The target is a PilZ domain-containing protein from Ectothiorhodospira.

Target sequence: MNMGMDEKRDFQRLQVDHPVRVKELDSGREHQGLGRDLSPNGLSFYLDDPLPVGMQLAVAIEPIKALVAPLNAEVEVLRVDPEGLGYVVATKIQRML

Starting binder sequence: SKVFEELIKILKENFSDEKFERLKEMLKKVLKKGTKHQIEILKEIAEEIVELEKKGDIEALKKFLKMFAFILSLIDEKIEKNQ

A model of the two together, with the target as the first chain:
Amino acid sequence: MNMGMDEKRDFQRLQVDHPVRVKELDSGREHQGLGRDLSPNGLSFYLDDPLPVGMQLAVAIEPIKALVAPLNAEVEVLRVDPEGLGYVVATKIQRML
Amino acid sequence: SKVFEELIKILKENFSDEKFERLKEMLKKVLKKGTKHQIEILKEIAEEIVELEKKGDIEALKKFLKMFAFILSLIDEKIEKNQ
């Protein structure tokens, strides 16, 4: 997983269990995911269906308290791992919206 | 804790007064009640923010400030669930 501003820094990840709205940027197809972990460089989430490595996505996570803006980001799929009947999708955060 | 003191100054310069006071309150709560892991996550991000501010990398600084605020709010939520 690529890390940091100049690819040197690896950040510890916070476990998250929030719903993640996922949209494929090319097709507009939407998915409903369940968050797994988050850092400044990456977001992972569980989906029922896999996504190809390299795919560009828009993702959105809202905190329970609306005192902080939702996280909206464009991400790139780095790895997809089977888990149970679905998949954990690991992404690199490309930019914050 | 020295990095968090520097971070608080940067937050004050980059958020409205209302948002800054809320972020400061959340950070104080998390520093008292958060797990070692939660505090270390915030410390790592704070260290990067301090470095970015010194470098004058405004776009990266804005990114990391948004991420810090968001992750802080998630940790705050976790603490309140355990209360």

All structures here are computer predictions, and every effect on binding is estimated from them rather than measured.

## Step 1: Positions 73, 74 and 76

Problem: What do S73F, L74Y and D76Q do together in the binder's fourth helix?

Solution: The predicted effect is strongly negative, and the starting binder remains the working design. Its Ser73 meets target Val68, its Leu74 rests against target Leu14, His18 and Pro63, and its Asp76 forms a salt bridge with target Lys65. The mutant cannot be placed reliably on the target. Crowding by the aromatic rings or loss of the charge could be responsible.

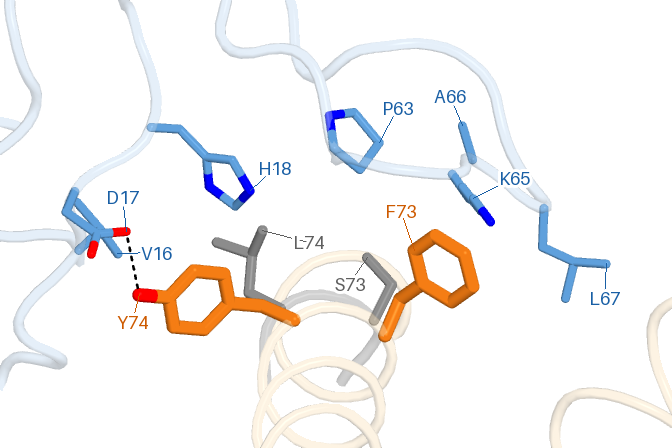
L74Y and S73F near target His18, Pro63 and Lys65, with old side chains gray, new ones orange and target residues blue. Throughout, dashed lines are the polar contacts of just the one model drawn; the text goes by what most predictions agree on, which may be fewer bonds.

## Step 2: Positions 63, 69 and 71

Problem: How does the binder respond to K63W, A69E and I71M in helix 4?

Solution: The predicted effect is positive, and all three mutations enter the working design. Where Lys63 met only target Met96, Trp63 also reaches Met3, Leu71 and Ile93, and hydrogen-bonds to the target's Pro40 backbone. Glu69 leans on target Val68, which alanine only grazed. Met71 keeps isoleucine's contact with target Leu38 and adds Leu14 and Ser39. Fuller coverage of this largely hydrophobic surface probably helps, though no single mutation can take the credit.

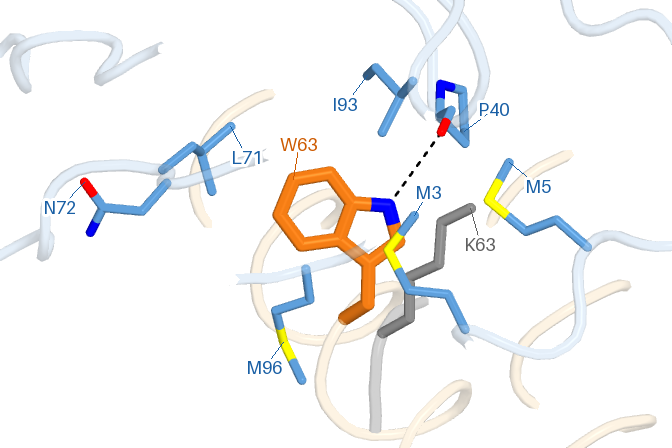
K63W among target Met3, Pro40, Leu71, Ile93 and Met96.

## Step 3: Positions 26, 76 and 79

Problem: What happens with M26K in helix 2, plus D76A and I79V in helix 4?

Solution: Together they have a negative predicted effect and are dropped. Alanine cannot keep the salt bridge from binder Asp76 to target Lys65, and Lys26 loses methionine's faint contact with the same residue. Binder position 79 makes no lasting contact either way. The missing charge pair is a plausible cause, but it is not tested alone.

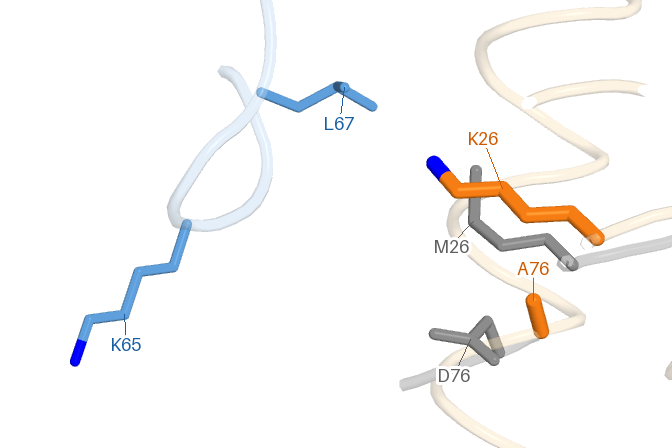
M26K and D76A near target Lys65 and Leu67.

## Step 4: Position 67

Problem: What does M67G do in the middle of helix 4?

Solution: Its predicted effect is strongly negative, so methionine stays. Binder Met67 nestles against target Leu38, Ser39, Pro40 and Leu71, whereas glycine only brushes this surface. The binder shifts, and its His37 loses its hydrogen bonds to target Gln12 and Arg13. Methionine appears to anchor the interface, and glycine may also loosen the helix.

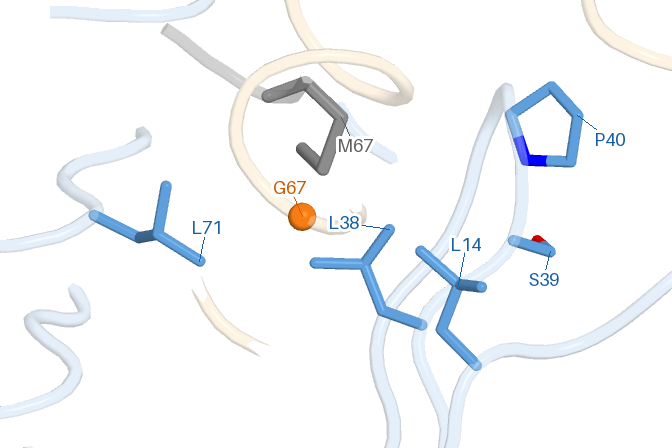
M67G beside target Leu14, Leu38, Ser39, Pro40 and Leu71.

## Step 5: Position 64

Problem: How does F64W, a larger ring in helix 4, fare?

Solution: The predicted effect is negative, and Phe64 is retained. Both rings lie against target Phe11 and Pro40, but helix 3 loses contacts: binder Glu44 its hydrogen bond to target Gln12, Glu47 its salt bridge to target Arg9, and Glu48 its contact with target Phe11. The extra bulk may disturb the neighboring helix.

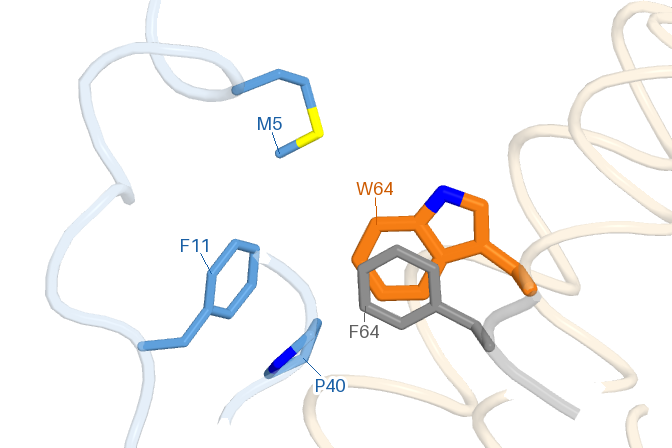
F64W beside target Met5, Phe11 and Pro40.

## Step 6: Positions 37, 59 and 64

Problem: What follows from H37S in helix 3, with E59L and F64Y in helix 4?

Solution: This set is discarded, as its predicted effect is negative. Serine loses the hydrogen bonds from binder His37 to target Gln12 and the Arg13 backbone, and Leu59 loses glutamate's contact with target Met1. Tyr64 still meets target Phe11 and Pro40, but binder Glu44 and Glu48 lose the same contacts as with tryptophan. Both the shorter residue at 37 and the larger ring could contribute.

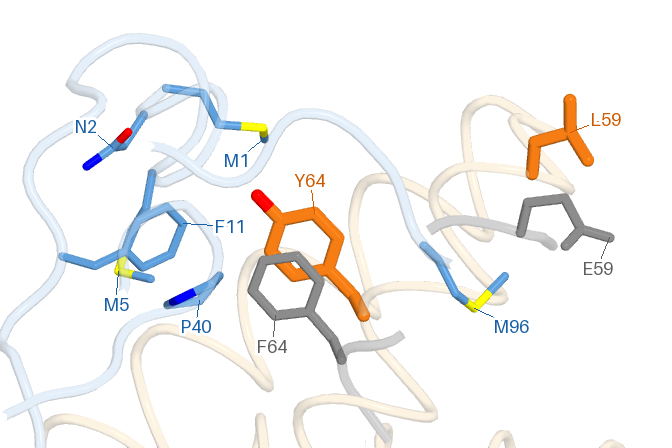
F64Y and E59L near target Met1, Phe11 and Pro40.

## Step 7: Position 26

Problem: What does M26K do on its own?

Solution: The predicted effect is neutral, and the working design is unchanged. Binder Met26 only grazes target Lys65, and lysine makes no lasting contact, so little is at stake. This points to D76A or I79V as the likelier source of the loss in step 3.

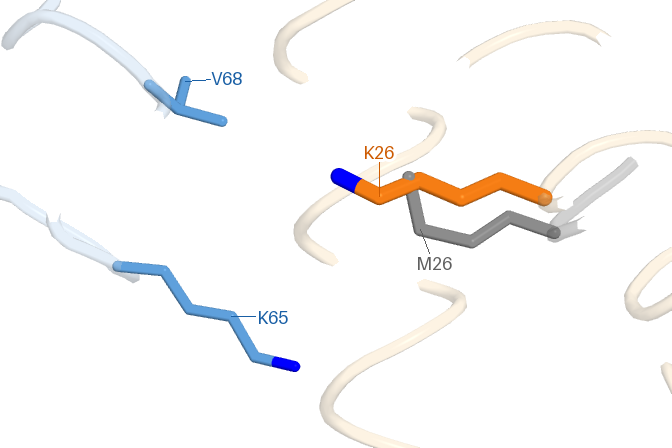
M26K near target Lys65 and Val68.

## Step 8: Position 75

Problem: Does I75V in helix 4 make a difference?

Solution: No real change is predicted, and isoleucine stays. Both side chains touch target Leu14, so the smaller one seems sufficient. Elsewhere, binder Lys78 loses contact with that leucine, while binder Glu80 gains a salt bridge to target Lys65.

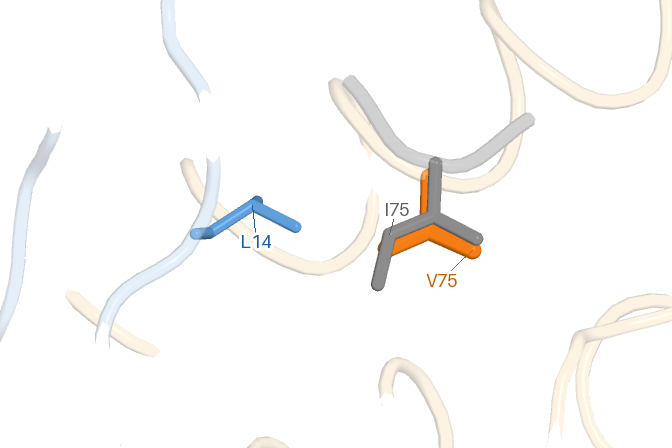
I75V beside target Leu14.

## Step 9: Position 48

Problem: What comes of E48M in helix 3?

Solution: The predicted effect is neutral, so the mutation is not kept. Binder Glu48 forms a salt bridge with target Arg9 and touches Phe11. Methionine lies against both without the charge, and its nonpolar contact may make up for the lost pairing.

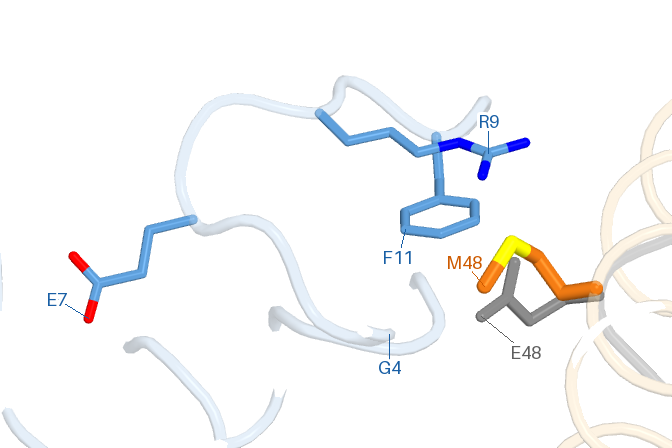
E48M beside target Arg9 and Phe11.

## Step 10: Positions 22, 41 and 70

Problem: How do R22W, I41W and F70H, in helices 2, 3 and 4, act together?

Solution: They have a strongly negative predicted effect, and none is kept. Trp22 adds target Lys65 and Val68 to arginine's contact with Leu67, while Trp41 meets target Gln12 and Leu14 as isoleucine did. His70 keeps target Ile61 and Leu71 but loses phenylalanine's contact with Leu38. A polar ring may suit that hydrophobic patch poorly, though crowding at binder position 41 is also possible.

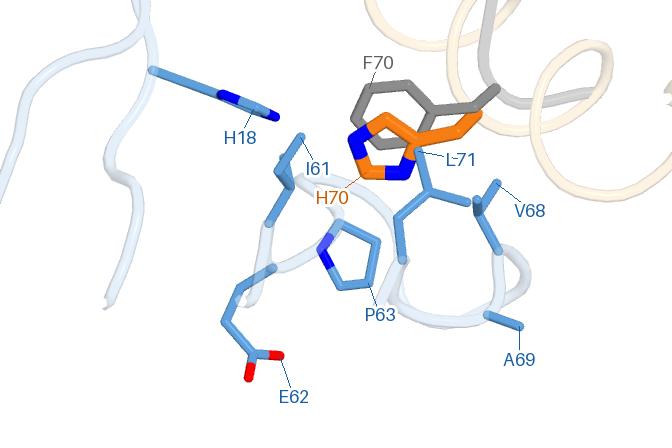
F70H among target Ile61, Pro63, Val68 and Leu71.

## Step 11: Position 22

Problem: What is the effect of R22Y in helix 2?

Solution: It is predicted to be positive, and Tyr22 joins the working design. Arginine touched only target Leu67, while tyrosine also lies against Lys65. That target lysine gains a contact with binder Asp76 and a salt bridge with binder Glu80. A neutral ring probably suits this loop better than another positive charge. Tryptophan made similar contacts in step 10, but was not tested alone.

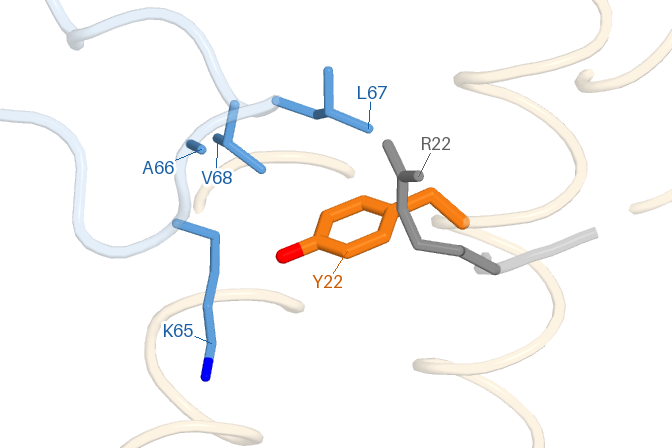
R22Y beside target Lys65, Ala66, Leu67 and Val68.

## Step 12: Position 47

Problem: What does E47Y change in helix 3?

Solution: The predicted effect is neutral, and glutamate remains. Tyrosine gives up the salt bridge from binder Glu47 to target Arg9 and finds no lasting partner. The bridge seems dispensable, perhaps because binder Glu48 pairs with the same arginine.

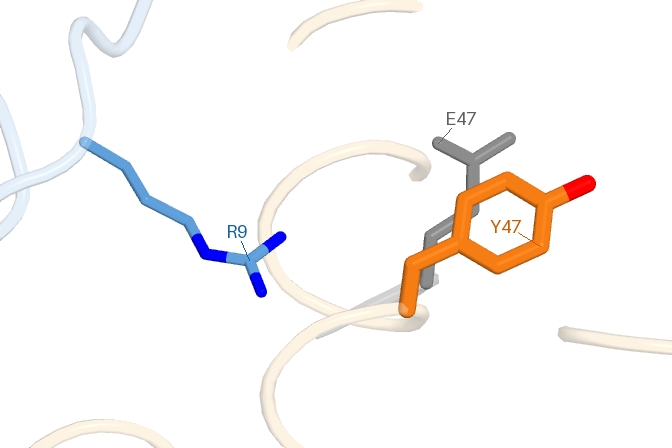
E47Y near target Arg9.

## Step 13: Positions 45, 74 and 77

Problem: What results from I45T in helix 3, with L74F and E77Q in helix 4?

Solution: The predicted effect is strongly negative, leaving the working design as it was. Thr45 keeps little of isoleucine's contact with target Pro40. Phe74 still meets target Leu14, but trades His18 for Val16 and Ile64. Gln77 keeps target Ile64 and loses glutamate's hydrogen bond to His18. As in step 1, a ring at binder position 74 accompanies a large loss, though neither step isolates it.

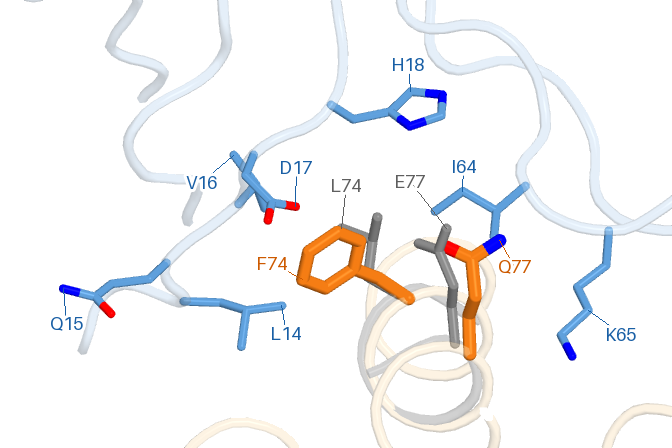
L74F and E77Q near target Leu14, Val16, His18 and Ile64.

## Step 14: Position 77

Problem: How does E77N fare alone?

Solution: It is neutral in the prediction and is not adopted. Asn77 stays against target Ile64 but loses glutamate's hydrogen bond to His18. That bond therefore seems optional, and its loss is unlikely to explain step 13 by itself.

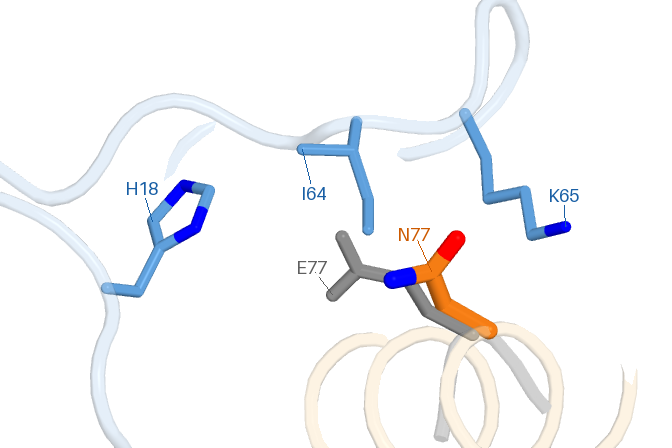
E77N beside target His18, Ile64 and Lys65.

## Step 15: Position 45

Problem: What does I45Q do in helix 3?

Solution: The predicted effect is positive, and Gln45 is carried forward. Both side chains touch target Pro40, so the local contacts do not explain the gain. Farther away, binder Trp63 adds target Gln94 and Arg95, and binder Lys66 hydrogen-bonds to the target's Leu97 backbone, while binder Glu47 loses its salt bridge. The binder may be settling a little differently.

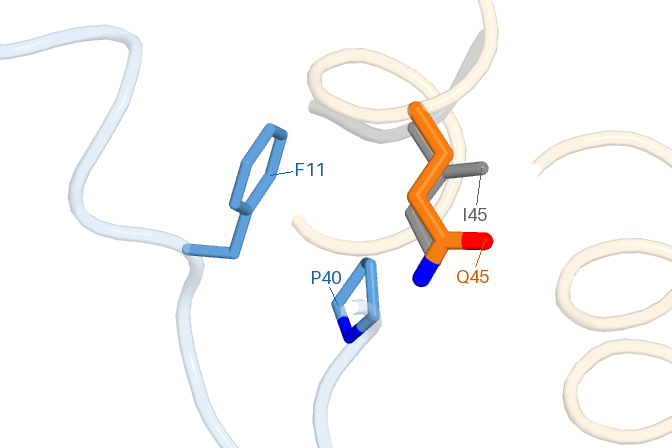
I45Q beside target Phe11 and Pro40.

## Step 16: Position 74

Problem: What happens with L74E in helix 4?

Solution: Leucine stays, because the predicted effect is negative. Binder Leu74 now rests against target Leu14 and Val16. Glutamate leaves both and hydrogen-bonds to target His18, which loses its bond to binder Glu77. Hydrophobic contact is apparently given up for a bond that merely changes hands.

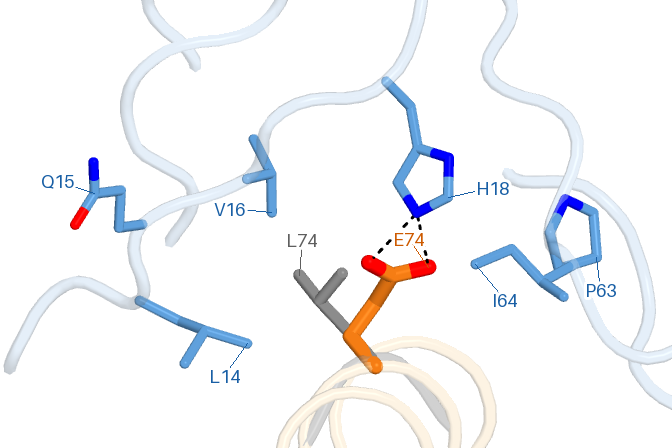
L74E among target Leu14, Val16 and His18.

## Step 17: Positions 45, 74 and 80

Problem: How does the binder respond to Q45R in helix 3, with L74M and E80S in helix 4?

Solution: A strongly negative effect is predicted, and all three are dropped. Arg45 still touches target Pro40, and Met74 adds target His18 and Ile64 to leucine's contacts. Ser80 loses glutamate's salt bridge to target Lys65. The contacts do not clearly account for so large a loss, though arginine may be unwelcome on a face that includes target Arg9.

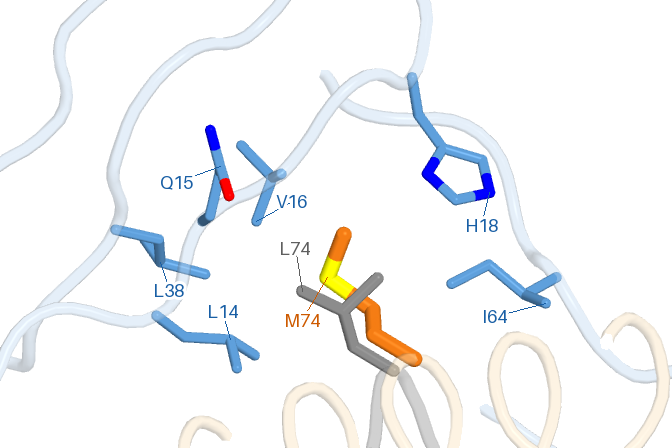
L74M among target Leu14, Val16, His18 and Ile64.

## Step 18: Position 40

Problem: Does the charge reversal E40K in helix 3 matter?

Solution: The predicted effect is neutral, so Glu40 remains. Lysine lies against target Gln12, which glutamate only brushed, while binder His37 swaps its hydrogen bond from that glutamine to the target's Arg13 backbone. These small exchanges seem to cancel.

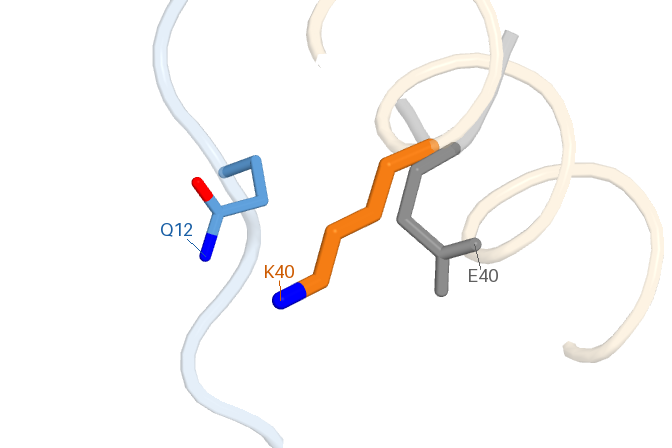
E40K beside target Gln12.

## What the target wants

The best design is the working design from step 15. It carries R22Y, I45Q, K63W, A69E and I71M, and its predicted binding is far better than that of the starting binder.

Final sequence: SKVFEELIKILKENFSDEKFEYLKEMLKKVLKKGTKHQIEILKEQAEEIVELEKKGDIEALKWFLKMFEFMLSLIDEKIEKNQ

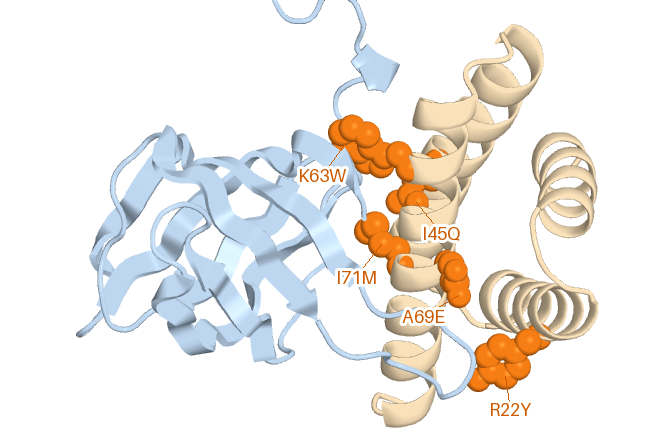
The final complex, with the target pale blue, the binder pale orange and the side chains that differ from the start as orange spheres.

The predictions favor a hydrophobic face on binder helix 4. Met67 appears central, covering target Leu38, Ser39, Pro40 and Leu71, with binder Phe70 and Met71 alongside. Phe64 suits target Phe11 and Pro40, and Leu74 suits target Leu14 and Val16. Binder Trp63, favored as part of a group with Glu69 and Met71, extends the face toward target Ile93 and Met96.

Around this core, they favor binder Tyr22 against target Lys65 and Leu67, and binder Gln45 beside target Pro40. Acidic residues at binder positions 76 and 80 and histidine at 37 look worth keeping, although they were changed only in combinations. Binder positions 26, 40, 47, 48, 75 and 77 each tolerate the single substitution tried.

The predictions disfavor stripping the side chain from binder position 67, enlarging the ring at 64, or placing an acid at 74. Every design that replaces Leu74 fares worse, and a polar ring at 70 is also suspect. On this target, a close hydrophobic fit appears to count for more than the polar bonds at the rim that could be tested singly.